# A helical minibinder against a viral tail fiber protein

The target, a tail fiber protein from a prokaryotic dsDNA virus: MAQDFERDILTGVGTTPDDIPSGQDFNSDDTIIGINMANISANSITASCFMTSSILSYGSDFAFTVTVDGGGNFVLDGQTKPAITLYRGFTYTFDVSSNTISAGNHVFAFATEADGANSSGFTTGVTATGTQGQANAKITLEVTDSTPSTLFYYCTNHSGKGNSIAISNVHYIIKDAPIPAGSSLQLLDGGAKMVVQNGDRMFFQSSAASSLDVWVSRVDSIST

The starting binder, 64 residues long: RSRAFRAIEKYGLAPYFGNNAKLIEEFIQYLRDKGFDLEKMEEHKLVQVIFNNMFEFLELKREQ

The two are predicted to dock like this:
């Protein structure tokens, strides 16, 4: 039985989460045997490591492009009326500048009930810039611990044009661990192991810009 | 709650213990029995001690 030792390196991780393998999910079941997080800045930082467990989870890049199809349905990142998952602790950007939105005709909004039923429009943590369907228009949604566990996106003028938003927690390996200037945090001491599954994504995040270098050691299981 | 207990909660480690306060207290005692001075450690050392010992403790509890 052959084993493939691999390493993943991130340099200058900051306040925007960065993942390993870079921009990809794991493509096999791997065993993580070492995680080193080094503070490369002159100041104390905190650092986190977290997992998302679904390759179908939209919004891992924290942004969406919104368009409208010939039936008036919202299309997110080229997919018609997807049910999406957003994660607490992040702000998501919805680019609503596409001329298919046709300013004033298709109005993208959030609600706590499908189609905004029962005047259920949701605006907590929502910031809109510009006019939908025109250049530079965007909507941001700050997802916090107080955000309801289910939201919906919808058209305020038409029914049946959106879908649900599941609001979930990421799976923290460790959260906001302190790392003094010039120090590192070594997780897994060579005897402890963590299994990751095909389709998982592993992210690192720091409290400060360009402040964290990461080394991950893993064993990739080659078929036997 | 002890300093170590609050650290386990603060750094997102309580789920490893099923959010079971009794099991967390047992782990804290396990660390004290190993000779760690959990009240006087620098915070980053405390985090490292907790993380790097909790898997061994949990495996021992599973086998019992």
């Amino acid at each position: 039985m052959a084993q493939d030792f691999e390493r993943d390196i991130l340099t200058g991780v900051g306040t925007t989460p960065d993942d390993i393998p870079s921009g990809q999910d794991f493509n096999s079941d791997d065993t993580i045997i070492g995680i080193n997080m080094a503070n490369i800045s002159a100041n104390s930082i905190t650092a986190s490591c977290f997992m998302t467990s679904s390759i179908l989870s939209y919004g891992s890049d924290f942004a969406f492009t919104v368009t409208v199809d010939g039936g008036g349905n919202f299309v997110l990142d080229g997919q018609t009326k997807p049910a999406i998952t957003l994660y607490r602790g992040f702000t998501y950007t919805f680019d609503v500048s596409s001329n298919t939105i046709s300013a004033g005709n298709h109005v993208f909004a959030f609600a706590t009930e499908a189609d905004g039923a029962n005047s259920s429009g949701f605006t907590t943590g929502v910031t809109a810039t510009g006019t939908q369907g025109q250049a530079n228009a965007k909507i941001t949604l700050e997802v916090t611990d107080s955000t309801p566990s289910t939201l919906f996106y919808y058209c305020t003028n038409h029914s049946g044009k959106g879908n649900s938003i599941a609001i979930s927690n990421v799976h923290y390996i460790i959260k906001d661990a302190p790392i003094p200037a010039g120090s590192s945090l070594q997780l897994l001491d060579g005897g402890a192991k963590m299994v990751v599954q095909n389709g998982d994504r592993m992210f690192f995040q720091s409290s400060a810009a360009s402040s964290l270098d990461v080394w991950v050691s893993r064993v990739d299981s080659i078929s036997t | 709650r002890s300093r170590a207990f609050r650290a386990i909660e603060k750094y997102g480690l309580a789920p490893y213990f099923g959010n079971n306060a009794k099991l967390i207290e047992e782990f804290i005692q396990y660390l004290r029995d190993k000779g760690f001075d959990l009240e006087k450690m620098e915070e980053h050392k405390l985090v490292q001690v907790i993380f790097n010992n909790m898997f061994e403790f949990l495996e021992l509890k599973r086998e019992q």

The site lay along the target's strands and loops from Y172 to M194, where hydrophobic side chains sat among exposed backbone groups. From the binder's first two helices, Y11, L13 and Y16 met the target between I173 and P178. The binder's fourth helix covered the rest, with E43, H44 and V47 at P178, Q48 at L185, F51 across I173, I174, L187 and L188, and N52 and F55 around L188. All structures and outcomes described here were computed, and no affinity was measured.

## The second helix and the loop before the fourth

Round 1 changed L to R at position 13, in the second helix, and predicted binding was greatly reduced. The leucine had rested against target I174, whereas the arginine variant could not be placed reliably on the target. A long, charged side chain was probably a poor partner for that hydrophobic spot. The starting design remained the running best.

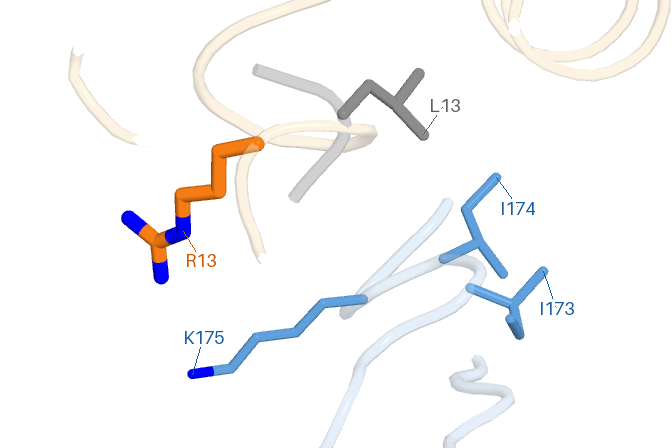
L to R at position 13 is shown beside target I173, I174 and K175, with the old side chain gray, the new one orange and the target's residues blue. These views use one predicted model apiece and draw its polar contacts as dashes; the text follows the consensus of the predictions, so the two can differ.

Round 2 changed E to D at position 42, and predicted binding improved. Neither acid made a lasting contact from this loop, but nearby binder H44 gained hydrogen bonds to the backbone of target P178 and S184 and a contact with I179, while binder V47 left P178. The shorter side chain may have altered how the start of the fourth helix was seated. D42 was carried forward.

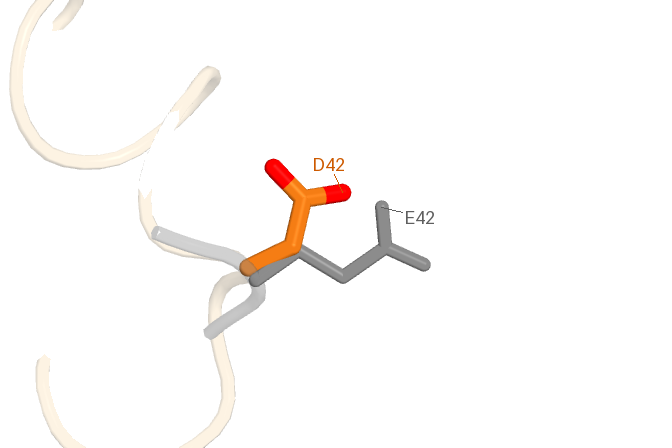
E to D at position 42, with no target residue near enough to draw.

## Position 11 and the middle of the fourth helix

Round 3 combined Y to F at position 11, V to A at 47 and F to Y at 51. Predicted affinity was much lower than for the running best. F11 kept the tyrosine's contacts, but A47 only grazed target I174. Y51 gained a hydrogen bond to the I173 backbone while losing L188 and M194, and binder Y16 and N52 lost bonds to the target backbone. The new hydroxyl may have competed with Y16 for I173, although no change was isolated.

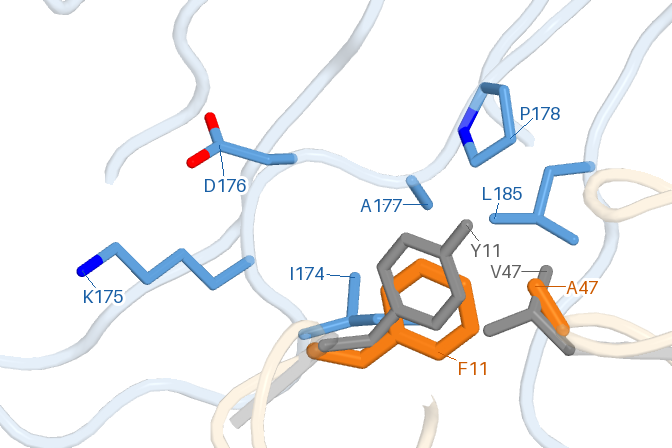
Y to F at position 11 and V to A at 47, with target I174 through P178 and L185.

In round 4, V to I at position 47 underperformed in silico. Valine had sat steadily against target I174, whereas isoleucine only brushed I174, A177, P178 and L185. Both are branched and hydrophobic, so the difference likely came down to fit.

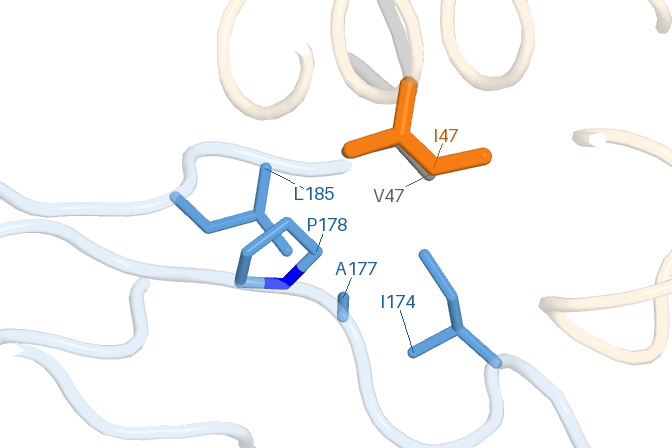
V to I at position 47, among target I174, A177, P178 and L185.

Round 5 changed Y to I at position 11, G to W at 12 and N to W at 52, which was predicted to diminish binding sharply. No dependable pose emerged. Y11 had lain along target D176 to P178, the loop residue G12 had skimmed Y172 and K175, and N52 had hydrogen-bonded to Q186, L188 and D189. Tryptophan can mimic neither glycine's flexibility nor asparagine's compact donor and acceptor, so several explanations were plausible.

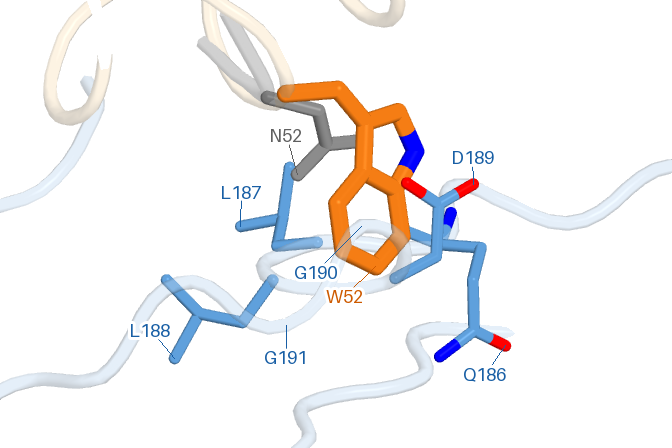
N to W at position 52, laid onto the earlier design's pose beside target Q186 through G191.

Round 6 changed only Y to L at position 11, and predicted affinity fell steeply. Leucine preserved the backbone-to-backbone hydrogen bond with target K175 and the contact with A177, but traded D176 and P178 for I174. Binder V47 meanwhile shifted from I174 to P178 and L185. Hydrophobic bulk alone seemed insufficient here, perhaps because a flat ring suited the turn around D176 better.

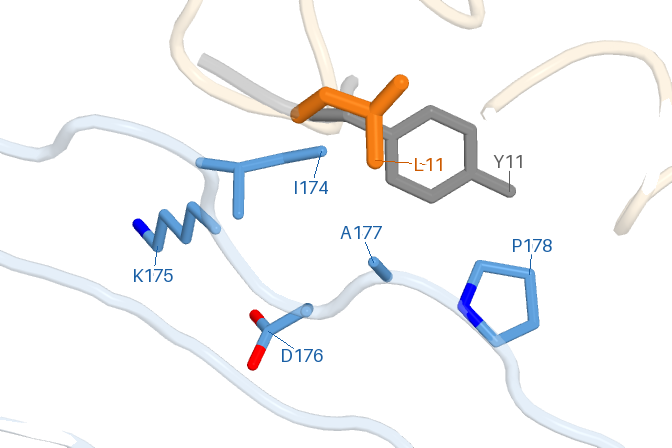
Y to L at position 11, alongside target I174 through P178.

Round 7 brought Y to D at position 11, F to D at 51 and N to S at 52, and predicted binding was far weaker. The binder adopted a different pose in which none of the new residues held a steady contact. Burying aspartate in the hydrophobic patch that F51 had covered would probably be costly, though the other changes also removed interface side chains.

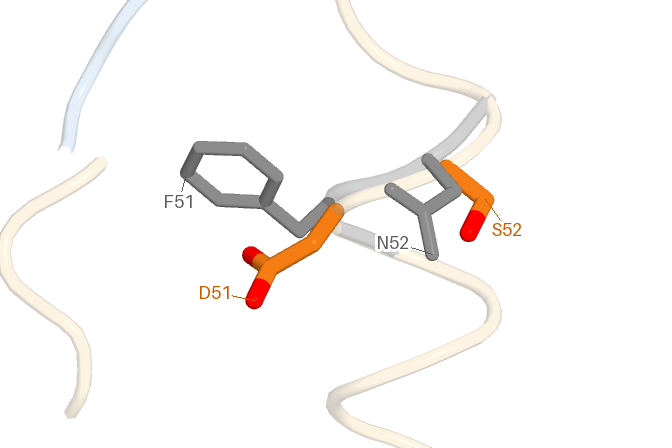
N to S at position 52 and F to D at 51, with the old binder laid onto the new pose and no target residue near enough to draw.

## Around target P178 and L185

Round 8 changed H to L at position 44, V to I at 47 and M to I at 54, a set expected to reduce affinity. Leucine kept the contact with target L185 but lost I179 and P180, and had no polar atoms to replace histidine's bonds to the P178 and S184 backbone. I47 met A177, P178 and L185 instead of I174, and position 54 stayed out of the interface. Binder F51 and N52 also shed contacts, suggesting a disturbance along the helix.

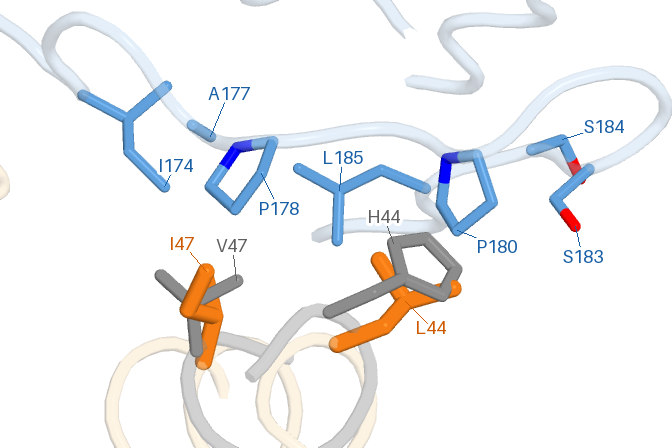
H to L at position 44 and V to I at 47, with target residues including I174, P178, P180, S184 and L185.

In round 9, Y to E at position 11, V to F at 47 and F to M at 51 underperformed badly in silico. The complex was too uncertain for new contacts to be read. An acid near target D176, a large ring where valine had met I174, and the loss of the aromatic group spanning both target strands could each have contributed.

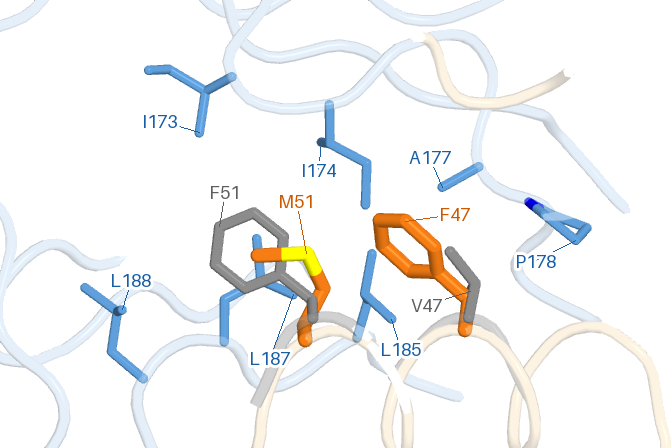
F to M at position 51 and V to F at 47, laid onto the earlier design's pose near target I173, I174, L185, L187 and L188.

Round 10 changed Y to H at position 16, E to Q at 43 and Q to N at 48, and predicted binding was reduced. H16 reproduced tyrosine's packing and backbone hydrogen bond at target I173, but Q43 hardly reached P178. N48, a methylene shorter than glutamine, kept L185 while losing both its packing and its backbone bond at Q186. Those losses on the fourth helix offered the likelier explanation.

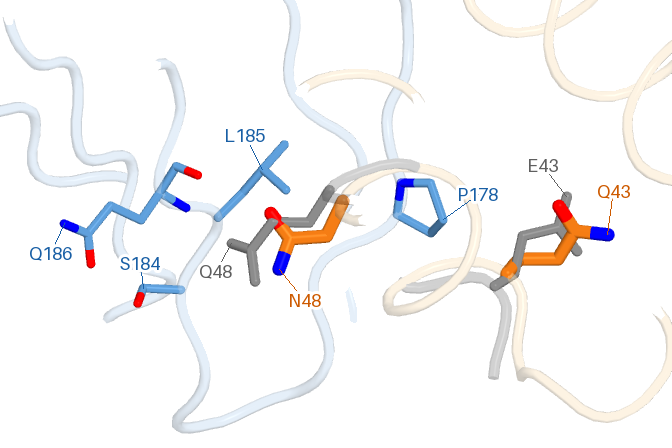
Q to N at position 48 and E to Q at 43, facing target P178, S184, L185 and Q186.

## The target backbone from I173 to D176

Round 11 changed Y to H at position 11, R to E at 32 and K to G at 40, which together were predicted to boost binding. Histidine kept the backbone-to-backbone bond with target K175 and replaced tyrosine's packing with hydrogen bonds to the K175 and D176 backbone. A small polar ring plausibly suited this loop. Position 32, in the third helix, and position 40, in a loop, had no steady target contact before or after, but indirect effects could not be excluded. All three changes joined D42 in the running best.

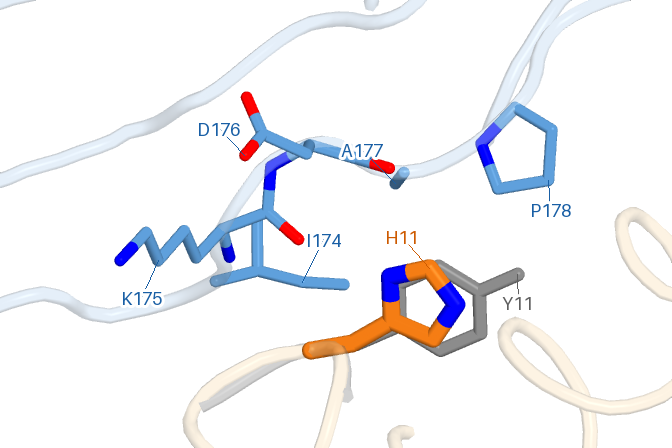
Y to H at position 11, next to target I174 through P178.

Round 12 changed H back to Y at position 11, G back to K at 40, and V to I at 47. Predicted affinity was much lower. Tyrosine resumed its packing on target D176 to P178 at the expense of histidine's side-chain bonds. K40 stayed clear of the target, I47 retained I174, and binder H44 lost its packing against P178. The result agreed with rounds 4 and 11, without showing how the cost was shared.

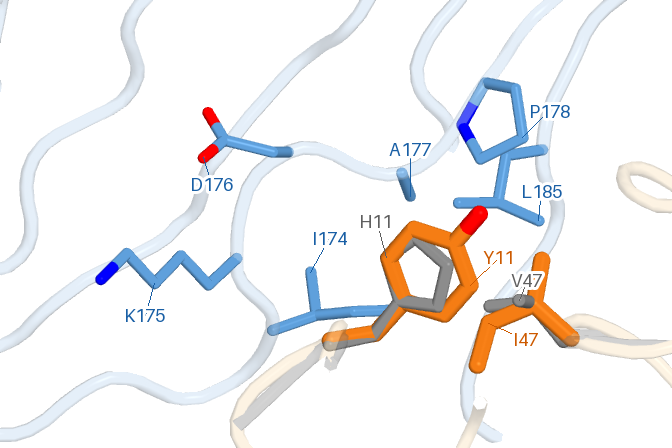
H to Y at position 11 and V to I at 47, with target I174 through P178 and L185.

Round 13 made Y to F at position 16, E to V at 43 and F to N at 55, and predicted binding dropped greatly. F16 still lay against target I173 but, lacking the hydroxyl, lost the bond to its backbone. V43 maintained contact with P178. N55 only skimmed L188, A192 and K193, where phenylalanine had rested on L188 and A192. The missing bond, the missing hydrophobic cover, or both may have been responsible.

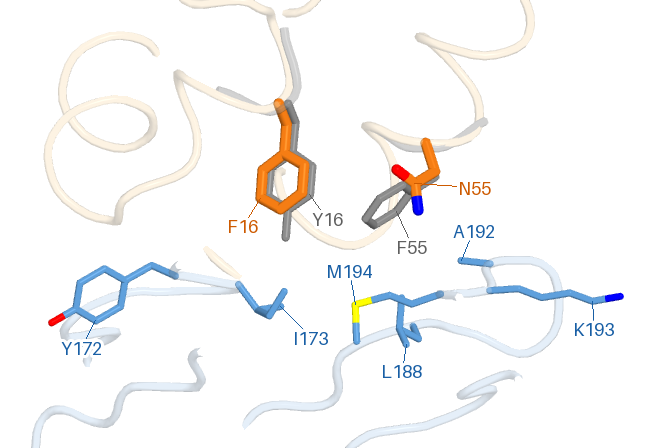
F to N at position 55 and Y to F at 16, with target residues including I173, L188, A192 and K193.

## Along the fourth helix

In round 14, E to T at position 43 and F to Y at both 51 and 55 were expected to reduce affinity severely. No trustworthy pose remained. E43 had leaned on target P178, and both phenylalanines had covered nonpolar surface around L188, where added hydroxyls may have been hard to accommodate. Y51 had also featured in round 3, again alongside other changes.

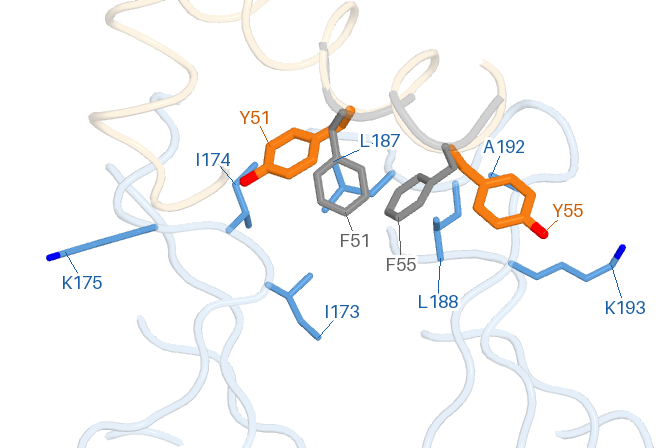
F to Y at positions 51 and 55, laid onto the earlier design's pose by target I173, I174, L187, L188 and A192.

Round 15 changed H to E at position 11, E to F at 43 and H to W at 44, and the variant fell far below the running best in silico. Its placement on the target was unresolved. Both replaced histidines had bonded to the target backbone, and adjacent large rings may also have crowded target P178 and P180.

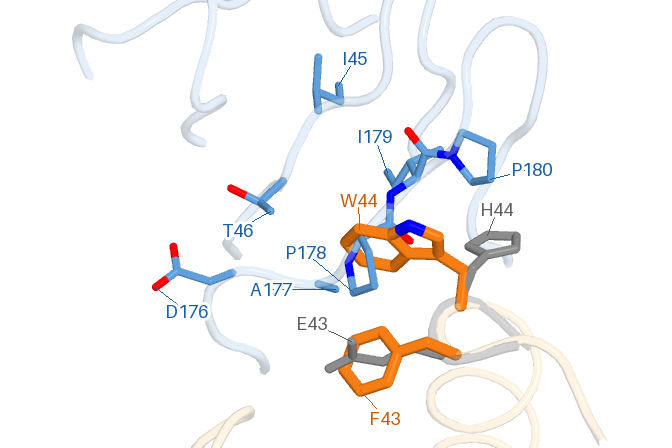
H to W at position 44 and E to F at 43, laid onto the earlier design's pose near target I45, T46 and D176 through P180.

Round 16 combined F to L at position 51, N to Y at 52 and F to L at 55, and predicted binding was strongly reduced. L51 touched target I174, L185 and L187 but no longer I173 or L188, and L55 merely grazed A192. Y52 lay against D189 and G190 with none of asparagine's hydrogen bonds. Binder V47 also lost I174, and Q48 its bond to Q186, so packing and polar anchoring appeared to suffer together.

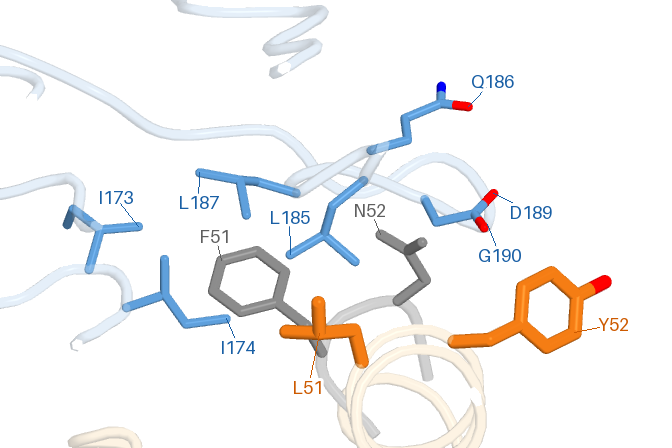
F to L at position 51 and N to Y at 52, with target residues including I173, I174, L187, D189 and G190.

Round 17 changed F to Y at position 27, Y to W at 30 and F to W at 55, and predicted affinity was higher. W55 retained target L188 and A192 and also reached M194, consistent with a larger ring covering more hydrophobic surface. Positions 27 and 30, in the third helix, made no lasting target contact in either form, though they may have contributed through the fold. All three changes were kept.

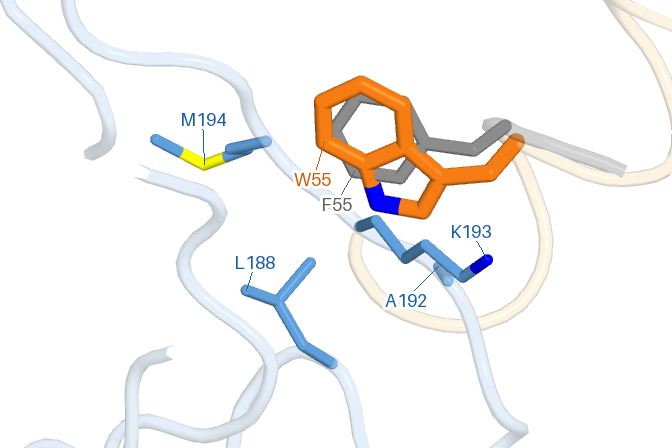
F to W at position 55, beside target L188, A192, K193 and M194.

## The whole interface

The design from round 17 was the overall best, with a confidently modelled interface and predicted binding far above that of the start. It carried H11, Y27, W30, E32, G40, D42 and W55, of which only H11 and W55 steadily touched the target.

Its sequence: RSRAFRAIEKHGLAPYFGNNAKLIEEYIQWLEDKGFDLEGMDEHKLVQVIFNNMWEFLELKREQ

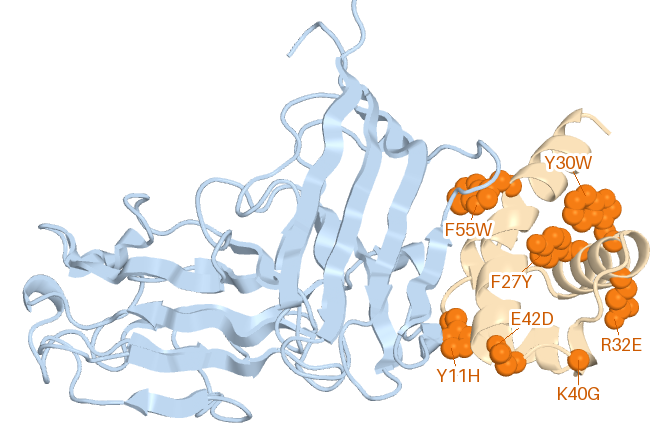
The whole final complex, with the target pale blue, the binder pale orange and the side chains that differ from the start as orange spheres.

The predictions favored a binder that covered the target's hydrophobic strands with closely fitted nonpolar side chains: leucine at 13 and valine at 47 against target I174, phenylalanine at 51 across I173, I174, L187 and L188, and a large aromatic at 55 over L188, A192 and M194. Around these, they favored polar side chains able to bond to exposed target backbone: binder H11 to K175 and D176, Y16 to I173, H44 to P178 and S184, Q48 to Q186, and N52 to Q186, L188 and D189. Aspartate was preferred to glutamate at 42, apparently by helping to seat H44.

Single changes argued against arginine at 13, leucine at 11 and isoleucine at 47. Combined changes argued, less specifically, against acids at 11, losing the hydrogen bond at 16, shortening Q48, replacing H44, F51 or N52, and shrinking the side chain at 55.